Shaping a minibinder against a polymerase beta nucleotidyltransferase domain-containing protein

The starting design is a helical minibinder of 79 residues that rests its first and fourth helices against a mostly helical face of its target, a polymerase beta nucleotidyltransferase domain-containing protein from Bacteroidota.

Target sequence: MQLLQTHINQLTQACRAHQVEELYAFGSILTDKFTDESDVDLIVSIEANDPMDYAEHYFELKFEIERILDRGIDLLEAKAVKNPLFEKVVNQEKRVVYAKENKRVA

Starting design: QFDYEEIKKYFKEAAVRLFKKFKGNKRVPDEFKKLSIDELKDKVDKWFKDFKKKGKFGEEDFPVGLIDMLLDIFRELKQ

Folding the sequences together gives this model.
């Protein structure tokens, strides 16, 4: 989690630039198992009406975060998470990185 | 009702647009950067043939599949 906090201003700016509603971290970055060689596991919700605009925001965000963190990320779409056991584990362990200020998620 | 050929055309246009936008980015696989536009369109065609053969995606998540398609193409090219 320290890696994300170190870059939080850049991450926030990237999220705002790409219509992100929420960005969460999960997986090894929240544990003592995280290393300098670990990928970062993130979950994103992006607000875009047009599927092409949505895809552009997704990939632009992915590449920008990888640049900011200088490592690969796994960027999951919140609306594509469909495995009930995986969803339950992630929802119990995920931590907020960014949330759009005028939107509160319970 | 989704028209398969219209969705495929849309995915091709999206792939071409993203290709032109990200061709210079170091995080994009080198093999992707070397594709011609025609080769990229052929990979979209192949992905849709594989998708149609499986038979499961016809009605449920066409709007979500664009990102899945591009990630599949990236993974294939990294190998």
């Amino acid at each position: 989690m320290q890696l994300l906090q170190t870059h939080i201003n850049q991450l926030t700016q990237a999220c705002r630039a790409h219509q992100v509603e929420e960005l969460y971290a999960f997986g090894s970055i929240l544990t003592d198992k995280f290393t300098d060689e670990s990928d970062v596991d993130l979950i994103v919700s992006i607000e875009a009406n047009d599927p092409m605009d949505y895809a552009e925001h997704y990939f632009e965000l992915k590449f920008e975060i990888e640049r900011i963190l200088d490592r690969g990320i796994d960027l999951l779409e919140a609306k594509a998470v469909k495995n009930p056991l995986f969803e339950k584990v992630v929802n119990q362990e995920k931590r907020v990185v960014y949330a759009k200020e005028n939107k509160r998620v319970a | 009702q989704f028209d398969y050929e219209e969705i495929k055309k849309y995915f091709k246009e999206a792939a071409v647009r993203l290709f032109k936008k990200f061709k210079g980015n170091k995080r994009v696989p080198d093999e992707f950067k070397k594709l011609s536009i025609d080769e990229l369109k052929d990979k979209v065609d192949k992905w849709f043939k594989d998708f149609k053969k499986k038979g499961k995606f016809g009605e449920e998540d066409f709007p979500v599949g664009l990102i899945d398609m591009l990630l599949d193409i990236f993974r294939e090219l990294k190998q």

Target residues are always marked as such; all other residues, and all substitutions, belong to the binder. On helix 4, I67 sits among target Y54, A55, Y58, F59 and E77, while L70, L71 and F74 gather around target F59. Helix 1 adds F22 to this hydrophobic patch and forms salt bridges from R17 to target E56 and from K21 to target E60. The loop that follows covers target F63. All structures and changes in binding here are computed predictions, with no measurement behind them.

Problem: Is I67->V harmful or helpful?

Solution: Helpful, the prediction says, and this design becomes the current lead. Valine keeps all of isoleucine's target neighbours, while P63 now reaches target P51 and V64 reaches target E77. Losing one carbon may let helix 4 settle closer.

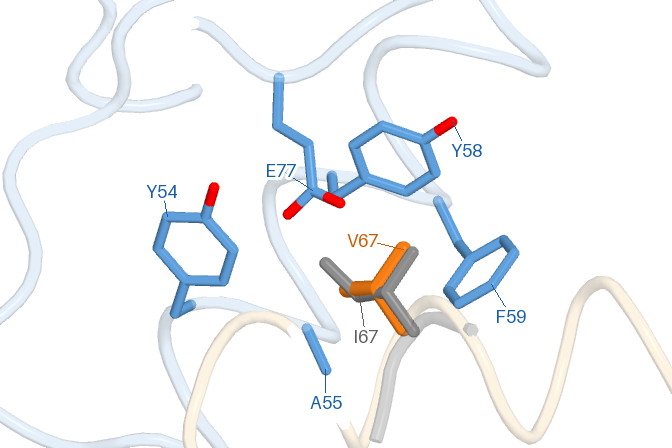
I67->V, with the old side chain gray, the new one orange, and target Y54, A55, Y58, F59 and E77 blue. Each close-up shows one of several predicted models, with close polar atoms joined by dashes; the text follows the consensus of the predictions, so the two can differ.

Problem: Would R17->K + P63->D + L66->N + L70->I bind less well than the current lead?

Solution: Yes, far less well in the prediction, so the lead stands. No reliable bound arrangement emerges. In the lead, P63 touches target P51 and Y54, and L66 touches target A55, so polar replacements plausibly suit this surface poorly. The changes at R17 and L70, beside target M52 and F59, may share the blame.

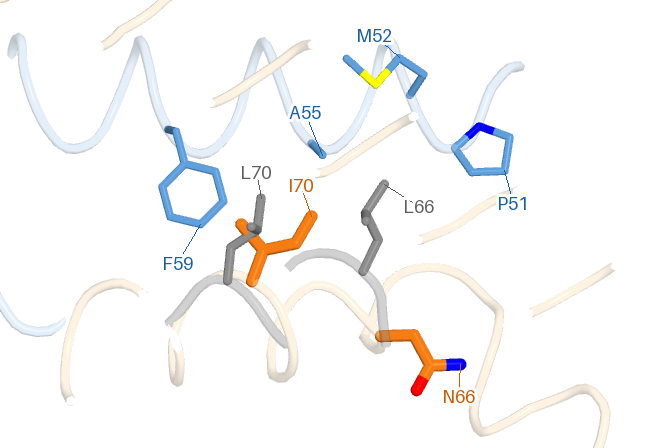
L66->N and L70->I, overlaid on the earlier pose, with target P51, M52, A55 and F59.

Problem: Does N25->V strengthen the binder's hold on the target?

Solution: No, predicted binding stays roughly where it was, and N25 remains. Either side chain leans on target F63 from the loop, so a greasier residue finds no new partner.

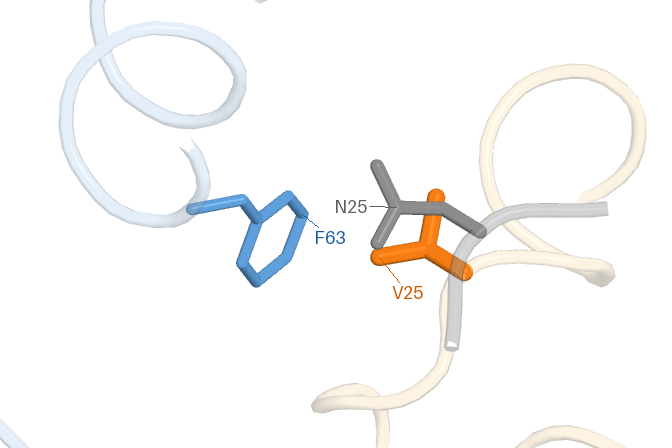
N25->V beside target F63.

Problem: Does L18->E + V28->A + D61->H + L70->V impair binding?

Solution: Yes, predicted binding is severely impaired, and the design is dropped. It cannot be placed on the target with confidence, so only the old contacts offer clues. L18 lies against target M52 and E56, where glutamate could meet charge repulsion. Shortening V28 and L70 might uncover target F63 and F59, while D61 has no steady partner in the lead.

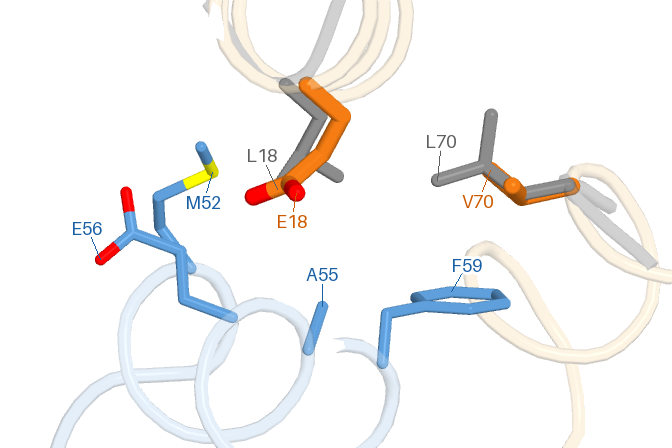
L18->E and L70->V, overlaid on the earlier pose, with target M52, A55, E56 and F59.

Problem: Would you keep Y10->F + R27->Q + K46->A + P63->M or drop it?

Solution: Either way; computed binding hardly shifts, so the lead stays. F10 loses tyrosine's hydrogen bond to the backbone of target M52, and Q27 loses arginine's salt bridge to target D70. M63 extends proline's contacts to target N49 and D50, while position 46 is off the interface. Gains and losses may cancel.

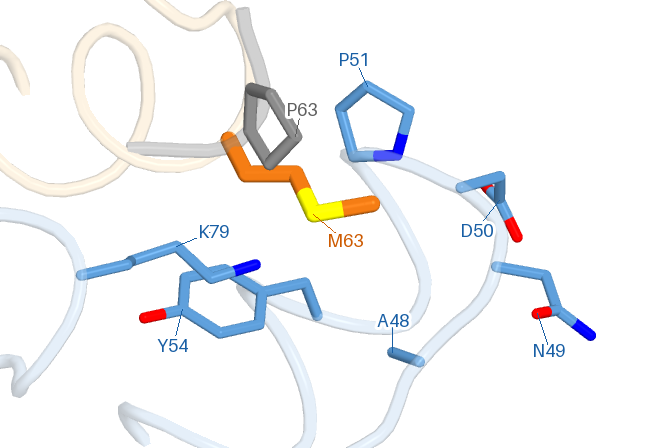
P63->M with target N49, D50, P51 and Y54.

Problem: Should we prioritize A14->M when choosing binders to make?

Solution: There is no particular reason to; expected binding is about the same, and A14 stays. Methionine on helix 1 meets target M52, as alanine already does. New contacts from L18 to target A55 and from V64 to target Y54 bring no evident benefit.

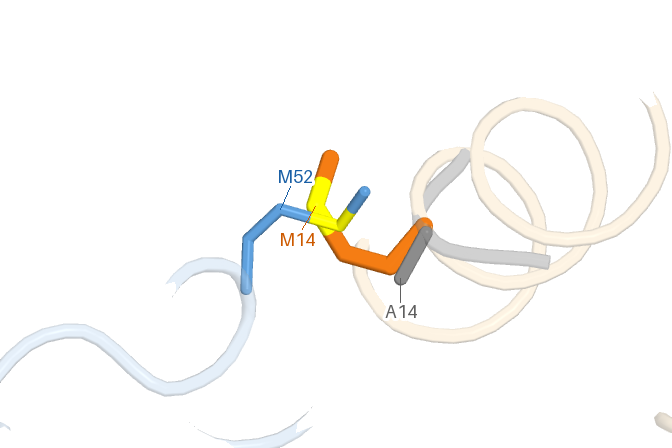
A14->M beside target M52.

Problem: Is V67->W harmful or helpful?

Solution: Very harmful, by prediction, and valine stays. V67 nestles among target Y54, A55, Y58, F59 and E77, whereas the tryptophan design has no convincing fit. Its double ring is probably too large for a pocket that favors valine even over isoleucine.

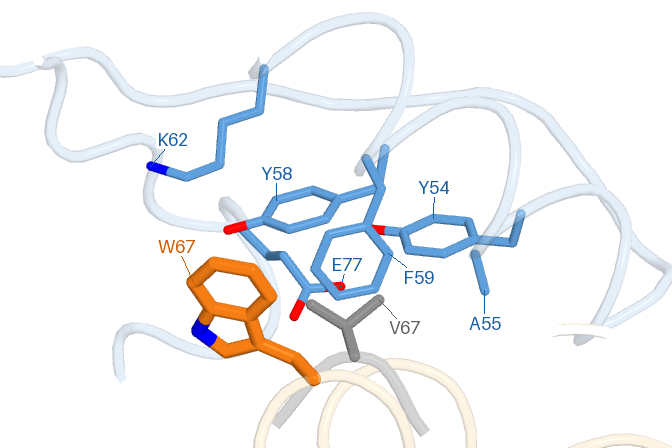
V67->W with target Y54, A55, Y58, F59 and E77.

Problem: Would L18->V bind less well than the current lead?

Solution: No, about as well in the model, and the lead is unchanged. Leucine contacts target M52 and E56, whereas valine only grazes the latter. R17 gains a salt bridge to target D53, which may compensate.

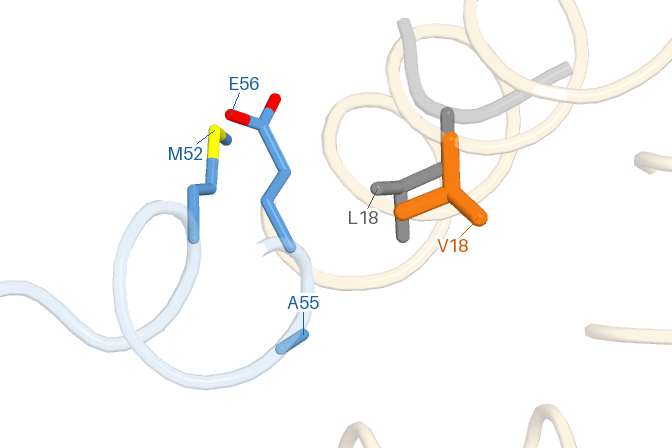
L18->V with target M52, A55 and E56.

Problem: Does L18->M strengthen the binder's hold?

Solution: Yes, it strengthens predicted binding and joins the current lead. Methionine keeps target E56 and trades target M52 for target A55. Meanwhile L66 picks up target M52, and R17 forms a salt bridge to target D53. That bridge also appears with valine, so the flexible, unbranched chain's fit seems the likelier explanation.

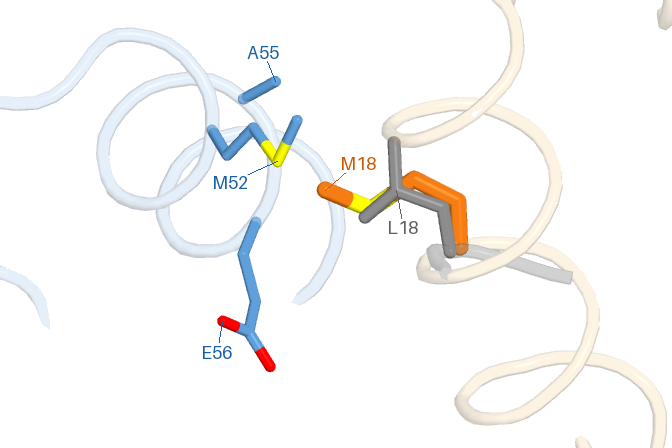
L18->M with target M52, A55 and E56.

Problem: Does R27->Q impair binding?

Solution: No, modelled binding is left intact, though without a gain R27 stays. Glutamine gives up the salt bridge to target D70 and the hydrogen bond to the backbone of target E66. It still touches target F63, now joined by F74, so those polar links appear dispensable.

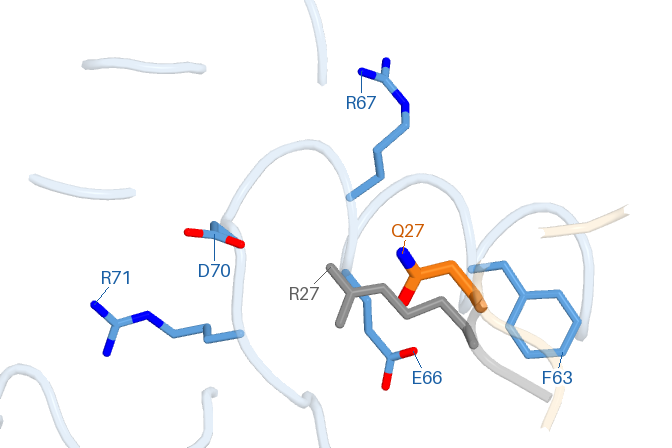
R27->Q with target F63, E66, R67 and D70.

Problem: Would you keep R17->Y + R27->N or drop it?

Solution: Drop it; predicted binding suffers. Y17 keeps target M52 but replaces salt bridges to target D53 and E56 with a hydrogen bond to the latter. N27 holds target F63 and loses target E66 and D70. Since glutamine tolerates similar losses, the missing charge at 17 is a reasonable suspect, though it is not tested alone.

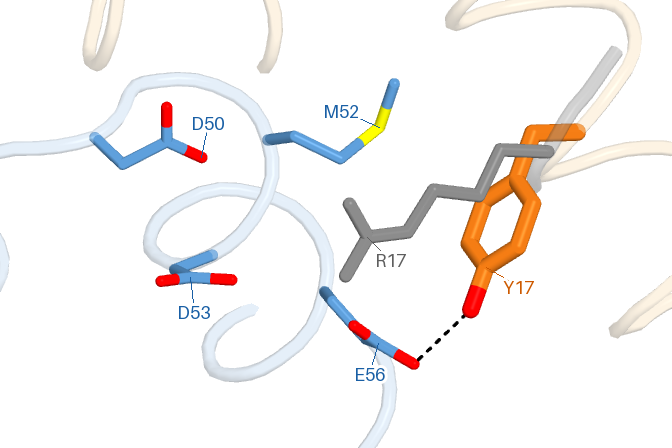
R17->Y with target M52, D53 and E56.

Problem: Should we prioritize F22->L + R27->F?

Solution: No, set it aside; computed binding falls. L22 retains target F59 and E60 but no longer reaches target F63. F27 lies against target F63, E64 and R67 without arginine's polar links. Perhaps a ring in the loop cannot replace the ring on helix 1, although either substitution could be responsible.

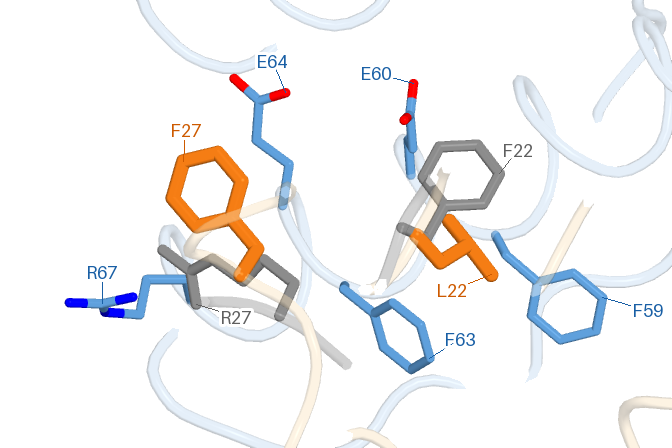
F22->L and R27->F, with the old binder overlaid on the new pose, near target F59, E60, F63 and R67.

Problem: Is L66->P + V67->I harmful or helpful?

Solution: It is predicted to be very harmful, and is discarded. No dependable complex emerges. L66 normally covers target P51, M52 and A55; proline has less reach and, lacking a backbone amide hydrogen, may distort helix 4. Isoleucine also restores the less favored residue next door.

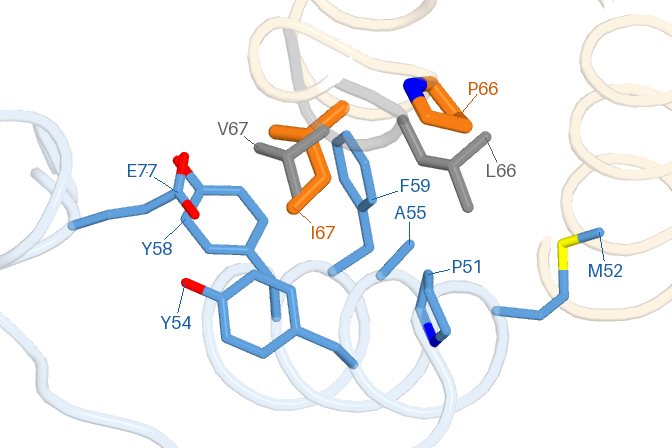
L66->P and V67->I with target P51, M52, Y54, A55 and F59.

Problem: Would R27->Q + F51->N bind less well than the current lead?

Solution: No, it is expected to bind about as well, and the lead stands. Q27 again loses the polar links, here touching target F63 and R67. Position 51, on helix 3, makes no lasting target contact with either side chain.

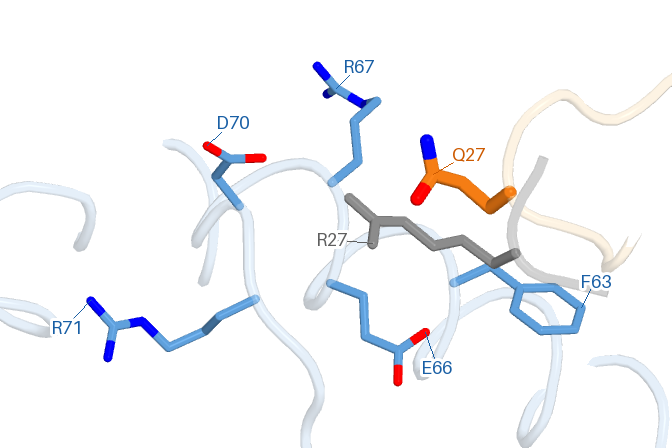
R27->Q with target F63, E66, R67 and D70.

Problem: Does V67->K + L71->M strengthen the binder's hold?

Solution: No, predicted binding gets far weaker, and neither is kept. K67 stays in the pocket and adds a salt bridge to target E77, while M71 keeps target Y58 and F59 and adds target K62. However, Y10 and A14 lose their packing against target M52. Burying lysine's charge among aromatic rings may cost more than the bridge repays.

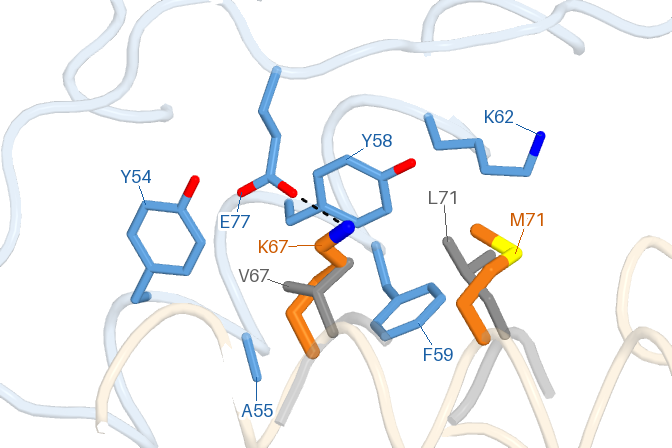
V67->K and L71->M with target Y54, Y58, F59, K62 and E77.

Problem: Does K41->R + F48->V impair binding?

Solution: No, it improves computed binding, and both substitutions enter the current lead. Neither helix 3 position steadily touches the target before or after. Elsewhere, M18 loses target E56 and L71 loses target Y58. The contacts do not explain this gain.

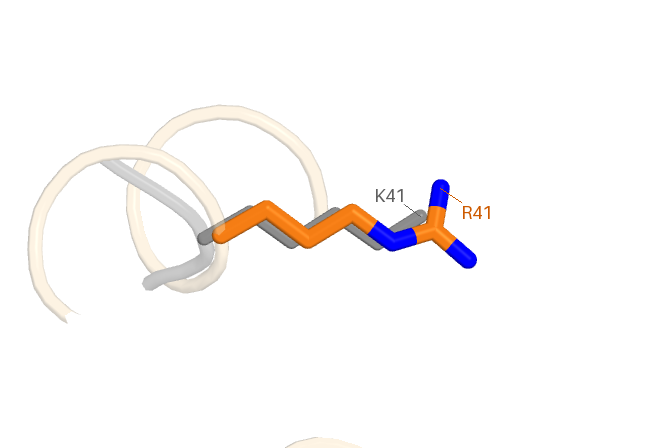
K41->R, with no target residue near enough to draw.

Problem: Would you keep R17->D + F22->L + F62->L + V64->W or drop it?

Solution: Drop it; modelled binding suffers greatly, and the binder's placement becomes uncertain. Aspartate puts a negative charge where arginine pairs with target D53 and E56. The leucines remove rings from target F59 and F63 (position 22) and target P51 (position 62), and tryptophan may crowd valine's neighbours, target K79 and A80. Any of these could contribute.

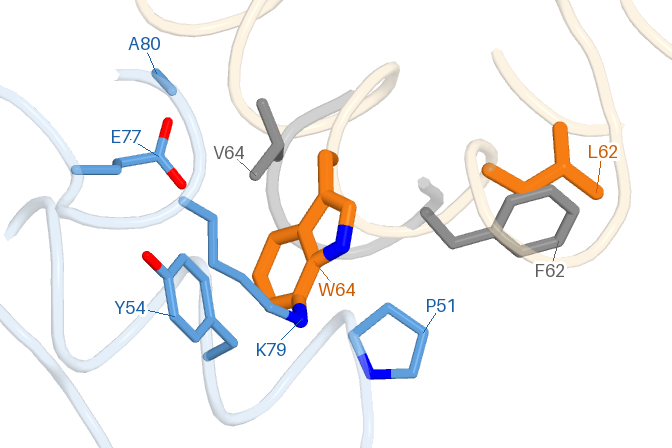
F62->L and V64->W with target P51, Y54, K79 and A80.

Problem: Should we prioritize V67->I + L70->F?

Solution: No, pass it over; predicted binding falls. I67 has the same neighbours as valine, and F70 meets target F59 as leucine does. Extra bulk without new partners may hinder seating, consistent with the earlier preference for V67, but the effect of F70 alone is unknown.

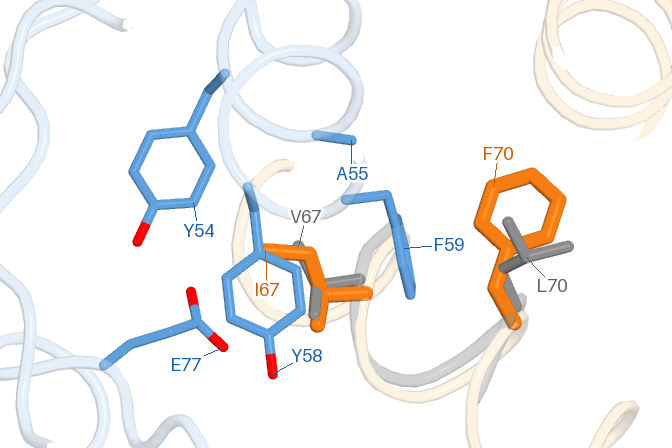
V67->I and L70->F with target Y54, A55, Y58, F59 and E77.

Problem: Is M18->L + F19->H + G58->S + P63->M harmful or helpful?

Solution: Helpful, according to the prediction, and this becomes the current lead. M63 keeps target Y54 and exchanges target P51 for target A48 and D50. Position 18 shifts from target A55 and F59 to target M52, while positions 19 and 58 remain off the interface. Y10 regains its hydrogen bond to the backbone of target M52, and binder E60 reaches target K79. No single substitution earns the credit, particularly as M63 also appears in a neutral design.

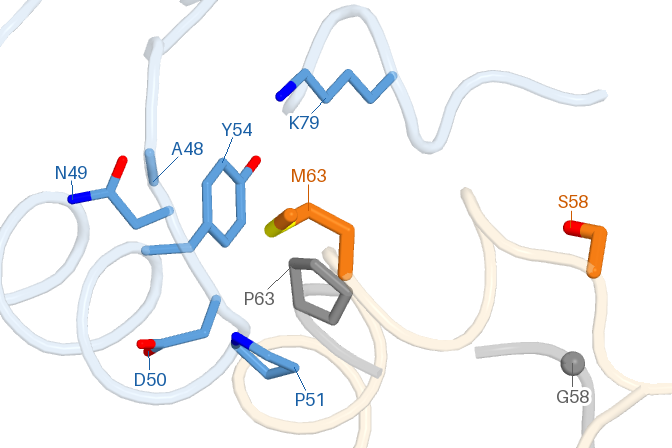
P63->M and G58->S with target A48, D50, P51, Y54 and K79.

This last design is the best overall and is predicted to bind far better than the start. It carries F19->H + K41->R + F48->V + G58->S + P63->M + I67->V, with position 18 back at leucine.

Final design: QFDYEEIKKYFKEAAVRLHKKFKGNKRVPDEFKKLSIDELRDKVDKWVKDFKKKGKFSEEDFMVGLVDMLLDIFRELKQ

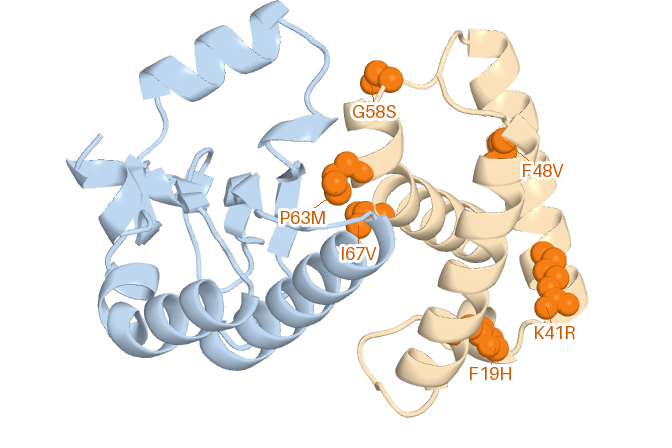
The final complex, with the target pale blue, the binder pale orange, and side chains that differ from the start as orange spheres.

What, then, does this target want? The predictions favor a compact hydrophobic residue at binder position 67, among target Y54, A55, Y58 and F59, with valine the best of those tried. Around it, the favored designs keep L66 against target A55, and F22, L70, L71 and F74 around target F59. Position 63 accommodates proline or methionine. Position 18 accepts several aliphatic residues: methionine wins as a single substitution, though the best design has leucine.

At the rim, the favored designs retain positive R17 and K21 near target E56 and E60. The loop over target F63 is more forgiving, accepting valine at 25 or glutamine at 27. The predictions argue against bulk at 67 and, on the less direct evidence of combined substitutions, against polar or charged residues in the hydrophobic centre, proline at 66, and losing the ring at 22 or the positive charge at 17.